# Side-chain changes in a minibinder for a Jeotgalibacillus competence protein

The target is a competence protein from Jeotgalibacillus.

Target sequence: MTYSLEHDYYISSTTLALLPAFDIRYQTVIHDLRGIFYSEKSMKTLLEEACLRCGSRMGGRLDAAKIMLSIRNKIPLIIDPFNGIYAFPTHSSKSRHNAWFFLAHIDQLKPHPDNPKQTLIYLHNGQYMIADCSYSTAKEQSIRTTLLYYRYSINPLRNNGPKDLYFK

Starting binder: MRIVEIRVSLALARRFARIFRAAGYHPASVFYPRNGDPDDPSGYAILYILPSAAADMTAAEILADLRRAGRLSPDDDADD

The predicted pose of the binder on its target:
């Protein structure tokens, strides 16, 4: 998949990451198993729409995660427990450099070999993305999000996550 | 608006991404290592570029522009 001009992107089980676009027109770069998409909507707007489609506002889901995890910053998000869709931010919501990574697609995290402020995020097919956060941060965020996954997913032991999307 | 895709060797991927960002292109990148090894030079990356500073440029035009500006050597390996 090379690129897309899709105007109506919806977060789904194929969504890998939301990144800032740093562009006049587009606010969000979306990494997806189907390719790269660009949206005029903010990451917050895309996430809010996904939460509403699944029955409630993003703010309530963040409050639930905050209480359950006893944390105050970089709160992971419960998006779609039925389809196993959970994501975590790399930075505070106020940071221009904040990005969201989707838990189900992460096979392994590795420190960036040359830059201690970056992490390699490996997907189940051996591809990877680079996150602009330290390995310690990425590991903490993935653990937090995994705890939410096991707390809220309908059948976490039977949910193979996105592997079926990779190996049909 | 066209999204430009540029394929580069994994060995050069960070340098190309840095050069593109310095020129204002801000690429999104996906990395395809061989056998999961980020240091294997036979892997590749795809840089996805919005030509926000120069709308409607092709990959070839962007690469030519960077070469004219002295930011890439004529021998750098990059495919569109």
């Amino acid at each position: 998949m090379t690129y897309s001009l899709e105007h109506d992107y919806y977060i789904s089980s194929t969504t890998l990451a939301l990144l800032p676009a740093f562009d006049i027109r587009y606010q969000t770069v979306i990494h997806d198993l189907r390719g790269i998409f660009y949206s005029e909507k903010s990451m917050k707007t895309l996430l809010e729409e996904a939460c509403l489609r699944c029955g409630s506002r993003m703010g309530g889901r963040l409050d639930a995660a905050k209480i359950m995890l006893s944390i105050r910053n970089k709160i992971p998000l419960i998006i779609d427990p039925f389809n196993g869709i959970y994501a975590f931010p790399t930075h505070s919501s106020k940071s221009r450099h904040n990005a969201w990574f989707f838990l189900a697609h992460i096979d392994q995290l590795k420190p960036h070999p040359d830059n201690p402020k970056q992490t390699l995020i490996y997907l189940h097919n051996g591809q990877y993305m680079i996150a602009d956060c330290s390995y310690s941060t990425a590991k903490e965020q993935s653990i937090r999000t995994t705890l939410l996954y096991y707390r809220y997913s309908i059948n976490p032991l039977r949910n193979n996550g996105p592997k079926d999307l990779y190996f049909k | 608006m066209r999204i430009v895709e540029i394929r580069v060797s994994l060995a050069l991927a960070r340098r190309f991404a840095r050069i593109f960002r310095a020129a204002g292109y801000h690429p999104a990148s996906v990395f395809y290592p061989r056998n999961g090894d980020p240091d294997d030079p036979s892997g590749y990356a795809i840089l996805y570029i919005l030509p926000s500073a120069a709308a409607d440029m092709t990959a070839a035009e962007i690469l030519a522009d960077l070469r004219r500006a002295g930011r890439l050597s004529p021998d750098d390996d990059a495919d569109d």

Every structure and binding outcome here is a prediction drawn from a modeled interface, not a measurement.

## M1S and F31R

The binder's M1, in a loop, rests on target Y26. Its F31, in strand 2, makes a backbone hydrogen bond with target Y128 and packs against Y128 and I130. How do M1S and F31R together affect affinity?

Predicted affinity decreases, so the starting design remains the parent, the best design so far. The variant has no reliable pose. Losing hydrophobic packing is a plausible cause, though neither change can be blamed alone.

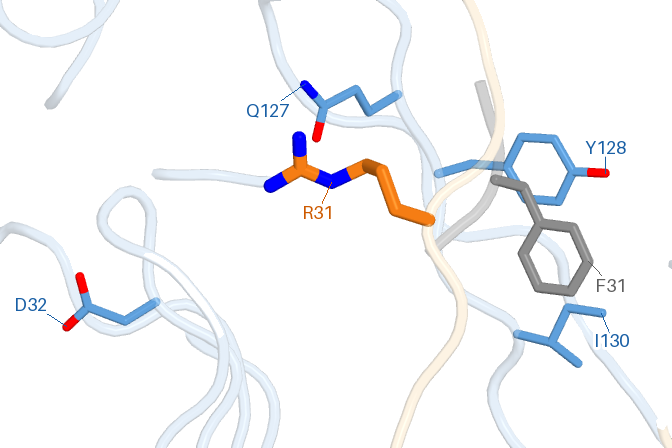
F31R laid onto the parent's pose near target Y128 and I130, with the old side chain gray, the new one orange and target residues blue. Only one of the repeated predictions is pictured each time, with dashes for its possible hydrogen bonds; only those that persist from model to model count as bonds in the text.

## L10K and R14G

In binder helix 1, L10 grazes target Y128, while R14 lies against target H112 and forms a salt bridge with D114. Would L10K with R14G impair recognition?

Yes, recognition is predicted to suffer, and no clear binding mode emerges. Glycine removes the salt bridge and may loosen the helix, while lysine puts a charge in a hydrophobic position. Either could contribute.

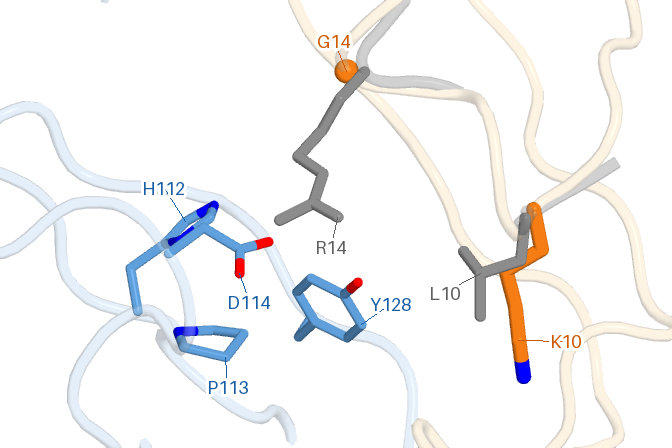
L10K and R14G overlaid on the parent's pose, with target H112, D114 and Y128.

## E5I

Binder E5, in strand 1, only brushes target M1 and Y3. Does the E5I variant retain less affinity than the parent?

Yes, it is predicted to retain less. Its placement on the target is uncertain, and the glutamate's faint contacts do not explain the loss.

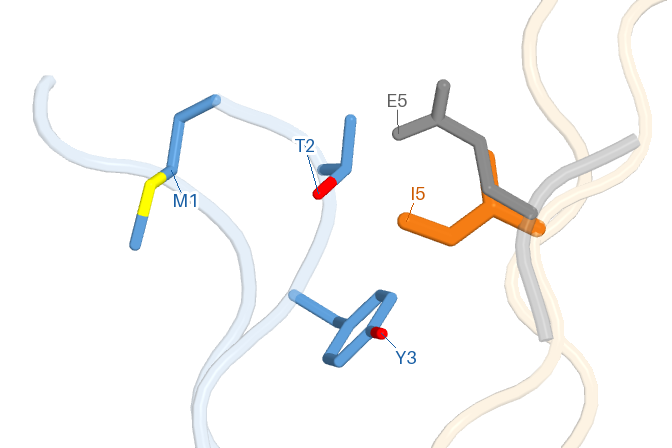
E5I overlaid on the parent's pose, with target M1, T2 and Y3.

## L50Q

Binder L50 sits in a loop against target D23, Y26 and Y38. Does L50Q make a better or a worse binder?

A worse one, by prediction, with no dependable pose. A polar amide probably suits the two tyrosine rings less well than leucine does.

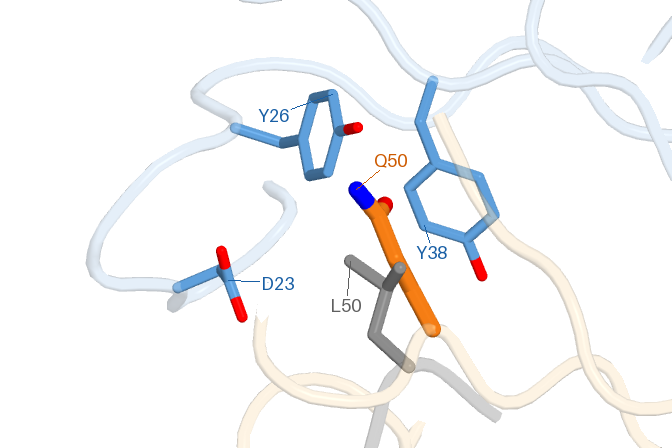
L50Q overlaid on the parent's pose, with target D23, Y26 and Y38.

## L50M

L50M replaces the same leucine, beside target D23, Y26 and Y38, with another hydrophobic residue. What happens to affinity?

Computed affinity falls, and the pose is again unresolved. Glutamine and methionine are both unbranched and flexible, which suggests that leucine's compact, branched shape matters here.

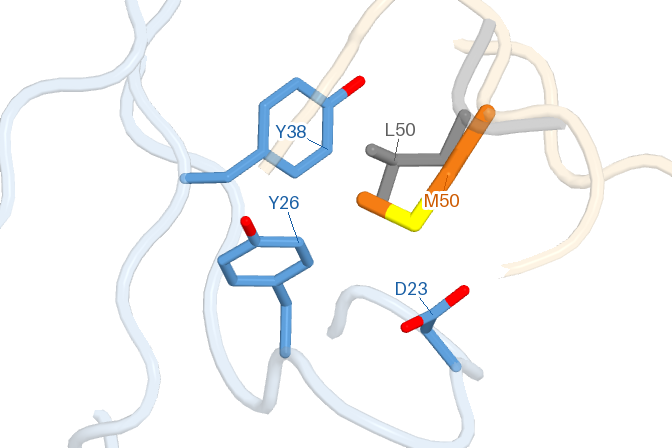
L50M overlaid on the parent's pose, with target D23, Y26 and Y38.

## A28T

Binder A28, in strand 2, scarcely reaches the target's strand residues V29, H31 and Y38. Is it true that A28T would impair recognition?

No, predicted recognition improves greatly, and this variant becomes the parent. T28 packs against target V29 and hydrogen-bonds to H31. Threonine favors strands, and its methyl and hydroxyl groups appear to match this partly nonpolar, partly polar patch.

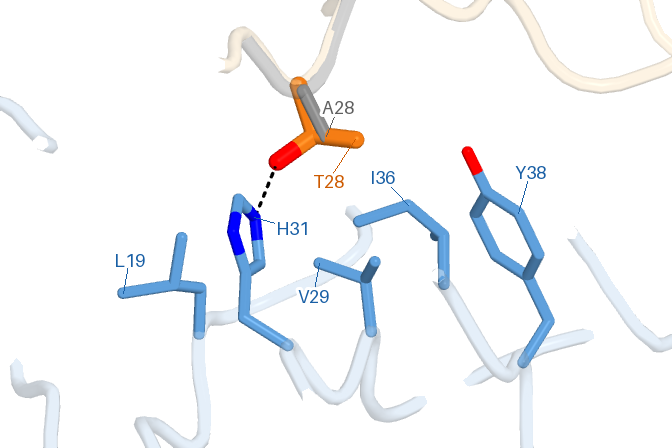
A28T among target L19, V29, H31, I36 and Y38.

## A53Q

Binder A53 lies in a loop and has no lasting contact with the target. Does A53Q leave less affinity than the parent has?

No, the variant is predicted to hold more, and the change is carried forward. Q53 hydrogen-bonds to target D23, probably because its amide spans a gap that alanine cannot. Elsewhere, binder G36 gains a backbone hydrogen bond to target Y122, binder P38 loses its packing on that residue, and binder R14 loses a hydrogen bond to target Y128.

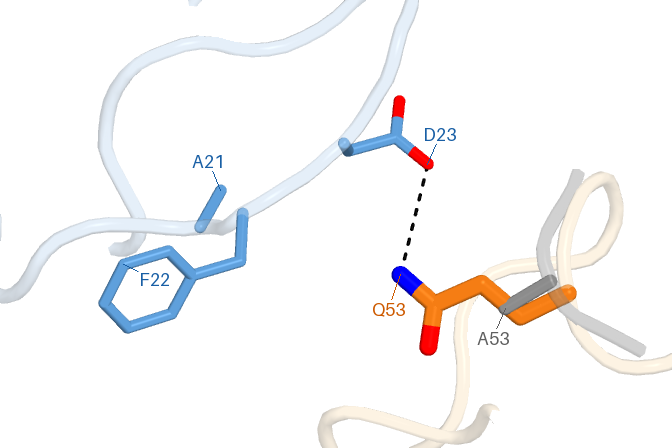
A53Q beside target A21, F22 and D23.

## Y48F

Binder Y48, in strand 3, leans on target I36. Y48F removes only its hydroxyl. Is the resulting binder better or worse?

It is predicted to be far worse, and it cannot be placed reliably. The hydroxyl seems important, although contact with target I36 does not reveal why.

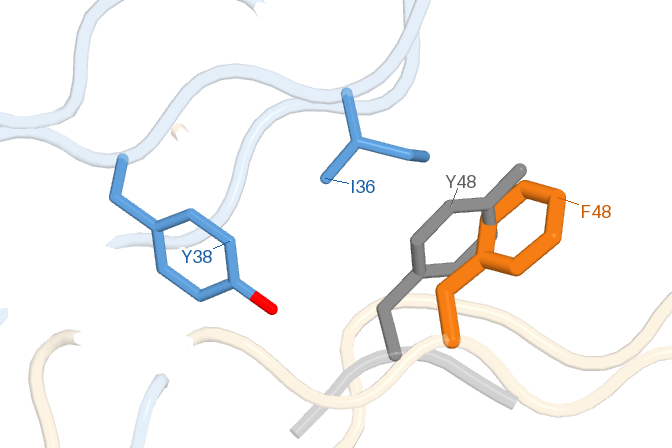
Y48F overlaid on the parent's pose, with target I36 and Y38.

## H26F

The binder's loop residue H26 sits against target F22. What effect does H26F have on affinity?

Modeled affinity decreases. The new ring still meets target F22, while binder P38 and Y48 gain packing on target Y122 and M1, respectively. These contacts leave the decline unexplained; perhaps the more polar histidine suits this loop better.

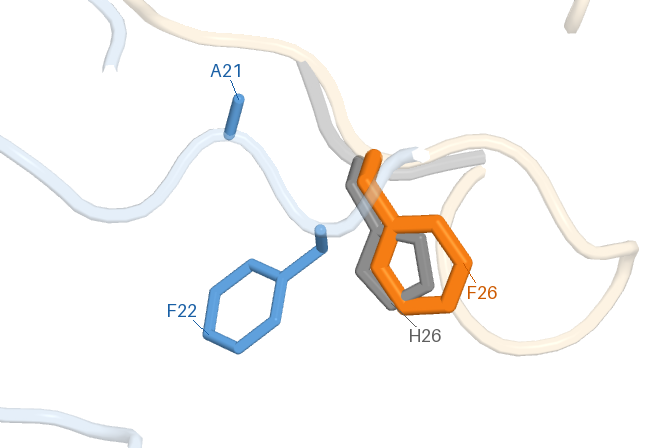
H26F beside target A21 and F22.

## L10V

Binder L10, in helix 1, makes only glancing contact with target Y128. Would L10V harm recognition?

Yes, the prediction is poorer recognition. V10 still grazes target Y128, and binder P38 gains contact with target Y122. Valine is smaller and less suited to helices, so the cost may lie within the binder's own fold.

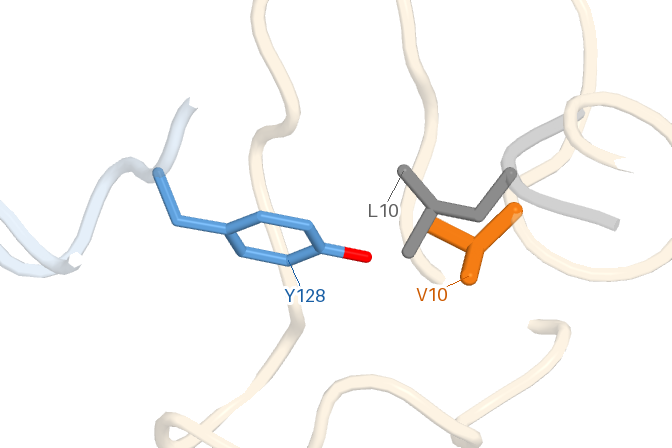
L10V near target Y128.

## Y48E

Y48E swaps the binder's strand 3 ring, which rests on target I36, for a carboxylate. Does this variant keep less affinity than the parent?

Yes, it is expected to keep less. E48 packs against target Y3 and hydrogen-bonds to Y38. Binder R14, T28 and S52 gain contacts with target Y128, I36 and I24, respectively, but T28 loses its hydrogen bond to target H31. Taken with Y48F, this suggests that the position needs both a ring and a polar tip.

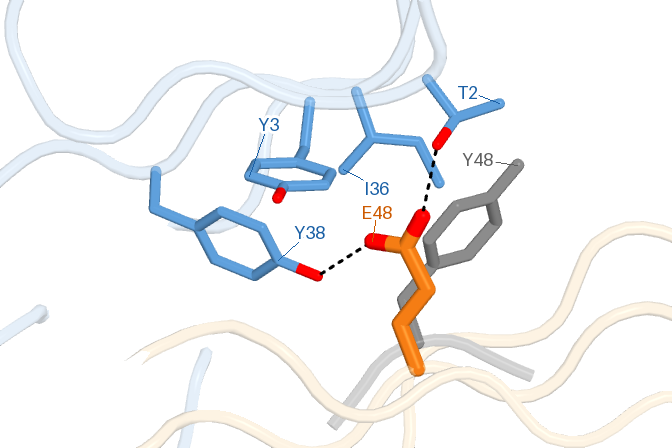
Y48E among target T2, Y3, I36 and Y38.

## E5D

In the current parent, E5 of strand 1 lightly touches target T2. E5D keeps the charge on a shorter side chain. Does that give a better or a worse binder?

A far worse one, as modeled. D5 has no stable target contact, the binder shifts, and its T28 loses the hydrogen bond to target H31. Since isoleucine also fares poorly, glutamate's length and charge may both help maintain the pose.

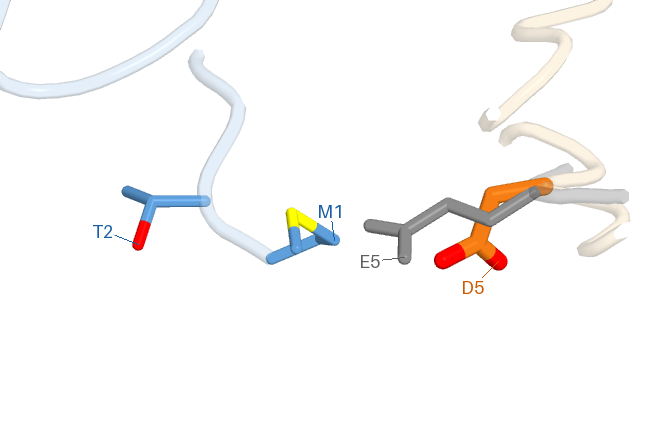
E5D near target M1 and T2.

## Q53V

The binder's loop residue Q53 hydrogen-bonds to target D23. How does affinity respond to Q53V?

Predicted affinity drops sharply. V53 makes no persistent contact with the target. Like alanine, valine has no side-chain donor, which supports the idea that this position benefits from a polar group reaching target D23.

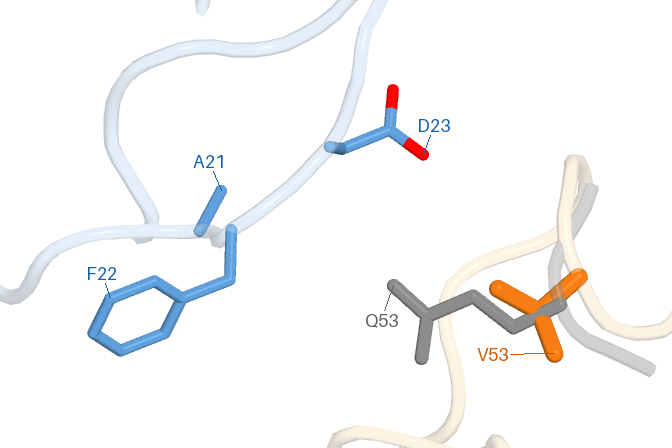
Q53V beside target A21, F22 and D23.

## R14E and V30M

Binder R14, in helix 1, forms a salt bridge with target D114, and binder V30, in strand 2, touches target Q127. Would R14E with V30M impair recognition?

No, recognition is predicted to improve, and both changes enter the parent. E14 hydrogen-bonds to target H112 and packs against H112 and I130. M30 lies against target H31 and M129, and binder S52 gains contact with target Y26. Methionine's reach may fill space over the target's strands, but this trial cannot divide the credit.

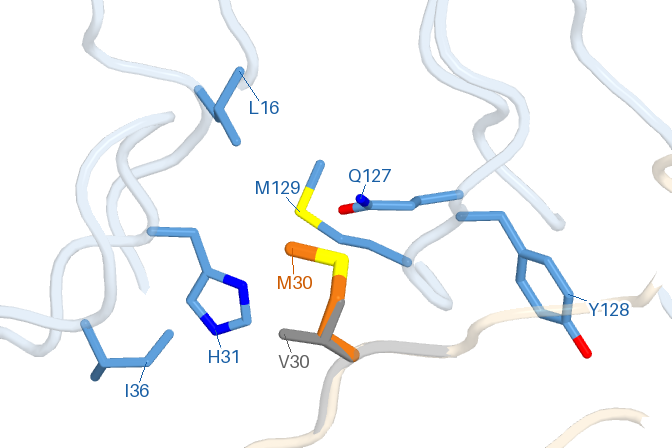
V30M among target L16, H31, Q127 and M129.

## E14S

Binder E14, in helix 1, hydrogen-bonds to target H112 and rests on H112 and I130. Does the E14S variant retain less affinity than the parent?

No, predicted affinity is about the same, and the parent keeps E14. S14 has no sustained target contact, so the glutamate's interactions seem dispensable. The preceding gain may therefore come from M30, from removing arginine, or from both.

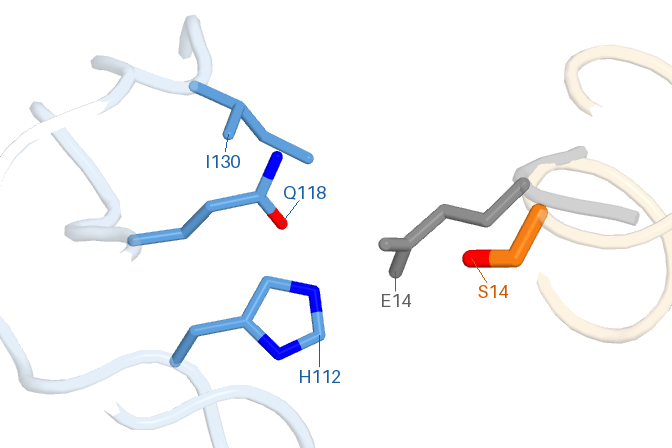
E14S near target H112, Q118 and I130.

## The resulting design

The best design carries R14E, A28T, V30M and A53Q. It is predicted to bind far better than the start, with a confidently modeled interface.

Final binder: MRIVEIRVSLALAERFARIFRAAGYHPTSMFYPRNGDPDDPSGYAILYILPSQAADMTAAEILADLRRAGRLSPDDDADD

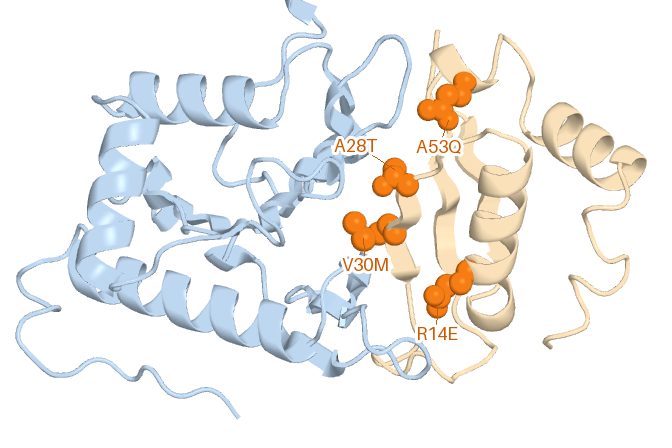
The final complex, with the target pale blue, the binder pale orange and side chains that differ from the start as orange spheres.

## What this target wants

The predictions favor a binder whose strand 2 lies along the target's strands. Binder F31 pairs with the backbone of target Y128, with Y32, P33 and P38 packing nearby. Threonine at binder position 28 offers both packing and a hydrogen bond at target V29 and H31. A long hydrophobic residue at position 30 reaches target M129, although its benefit is not isolated.

Around target F22, D23 and Y26, the favored binder residues are histidine at 26, branched leucine at 50 and a long hydrogen-bond donor at 53. Tyrosine is preferred at binder position 48, against target I36, while position 14 accepts glutamate or serine.

The predictions argue against removing the hydroxyl of binder Y48, putting flexible chains at 50 or using small nonpolar residues at 53. They also favor keeping binder E5 and L10, where even conservative changes are costly despite little contact with the target.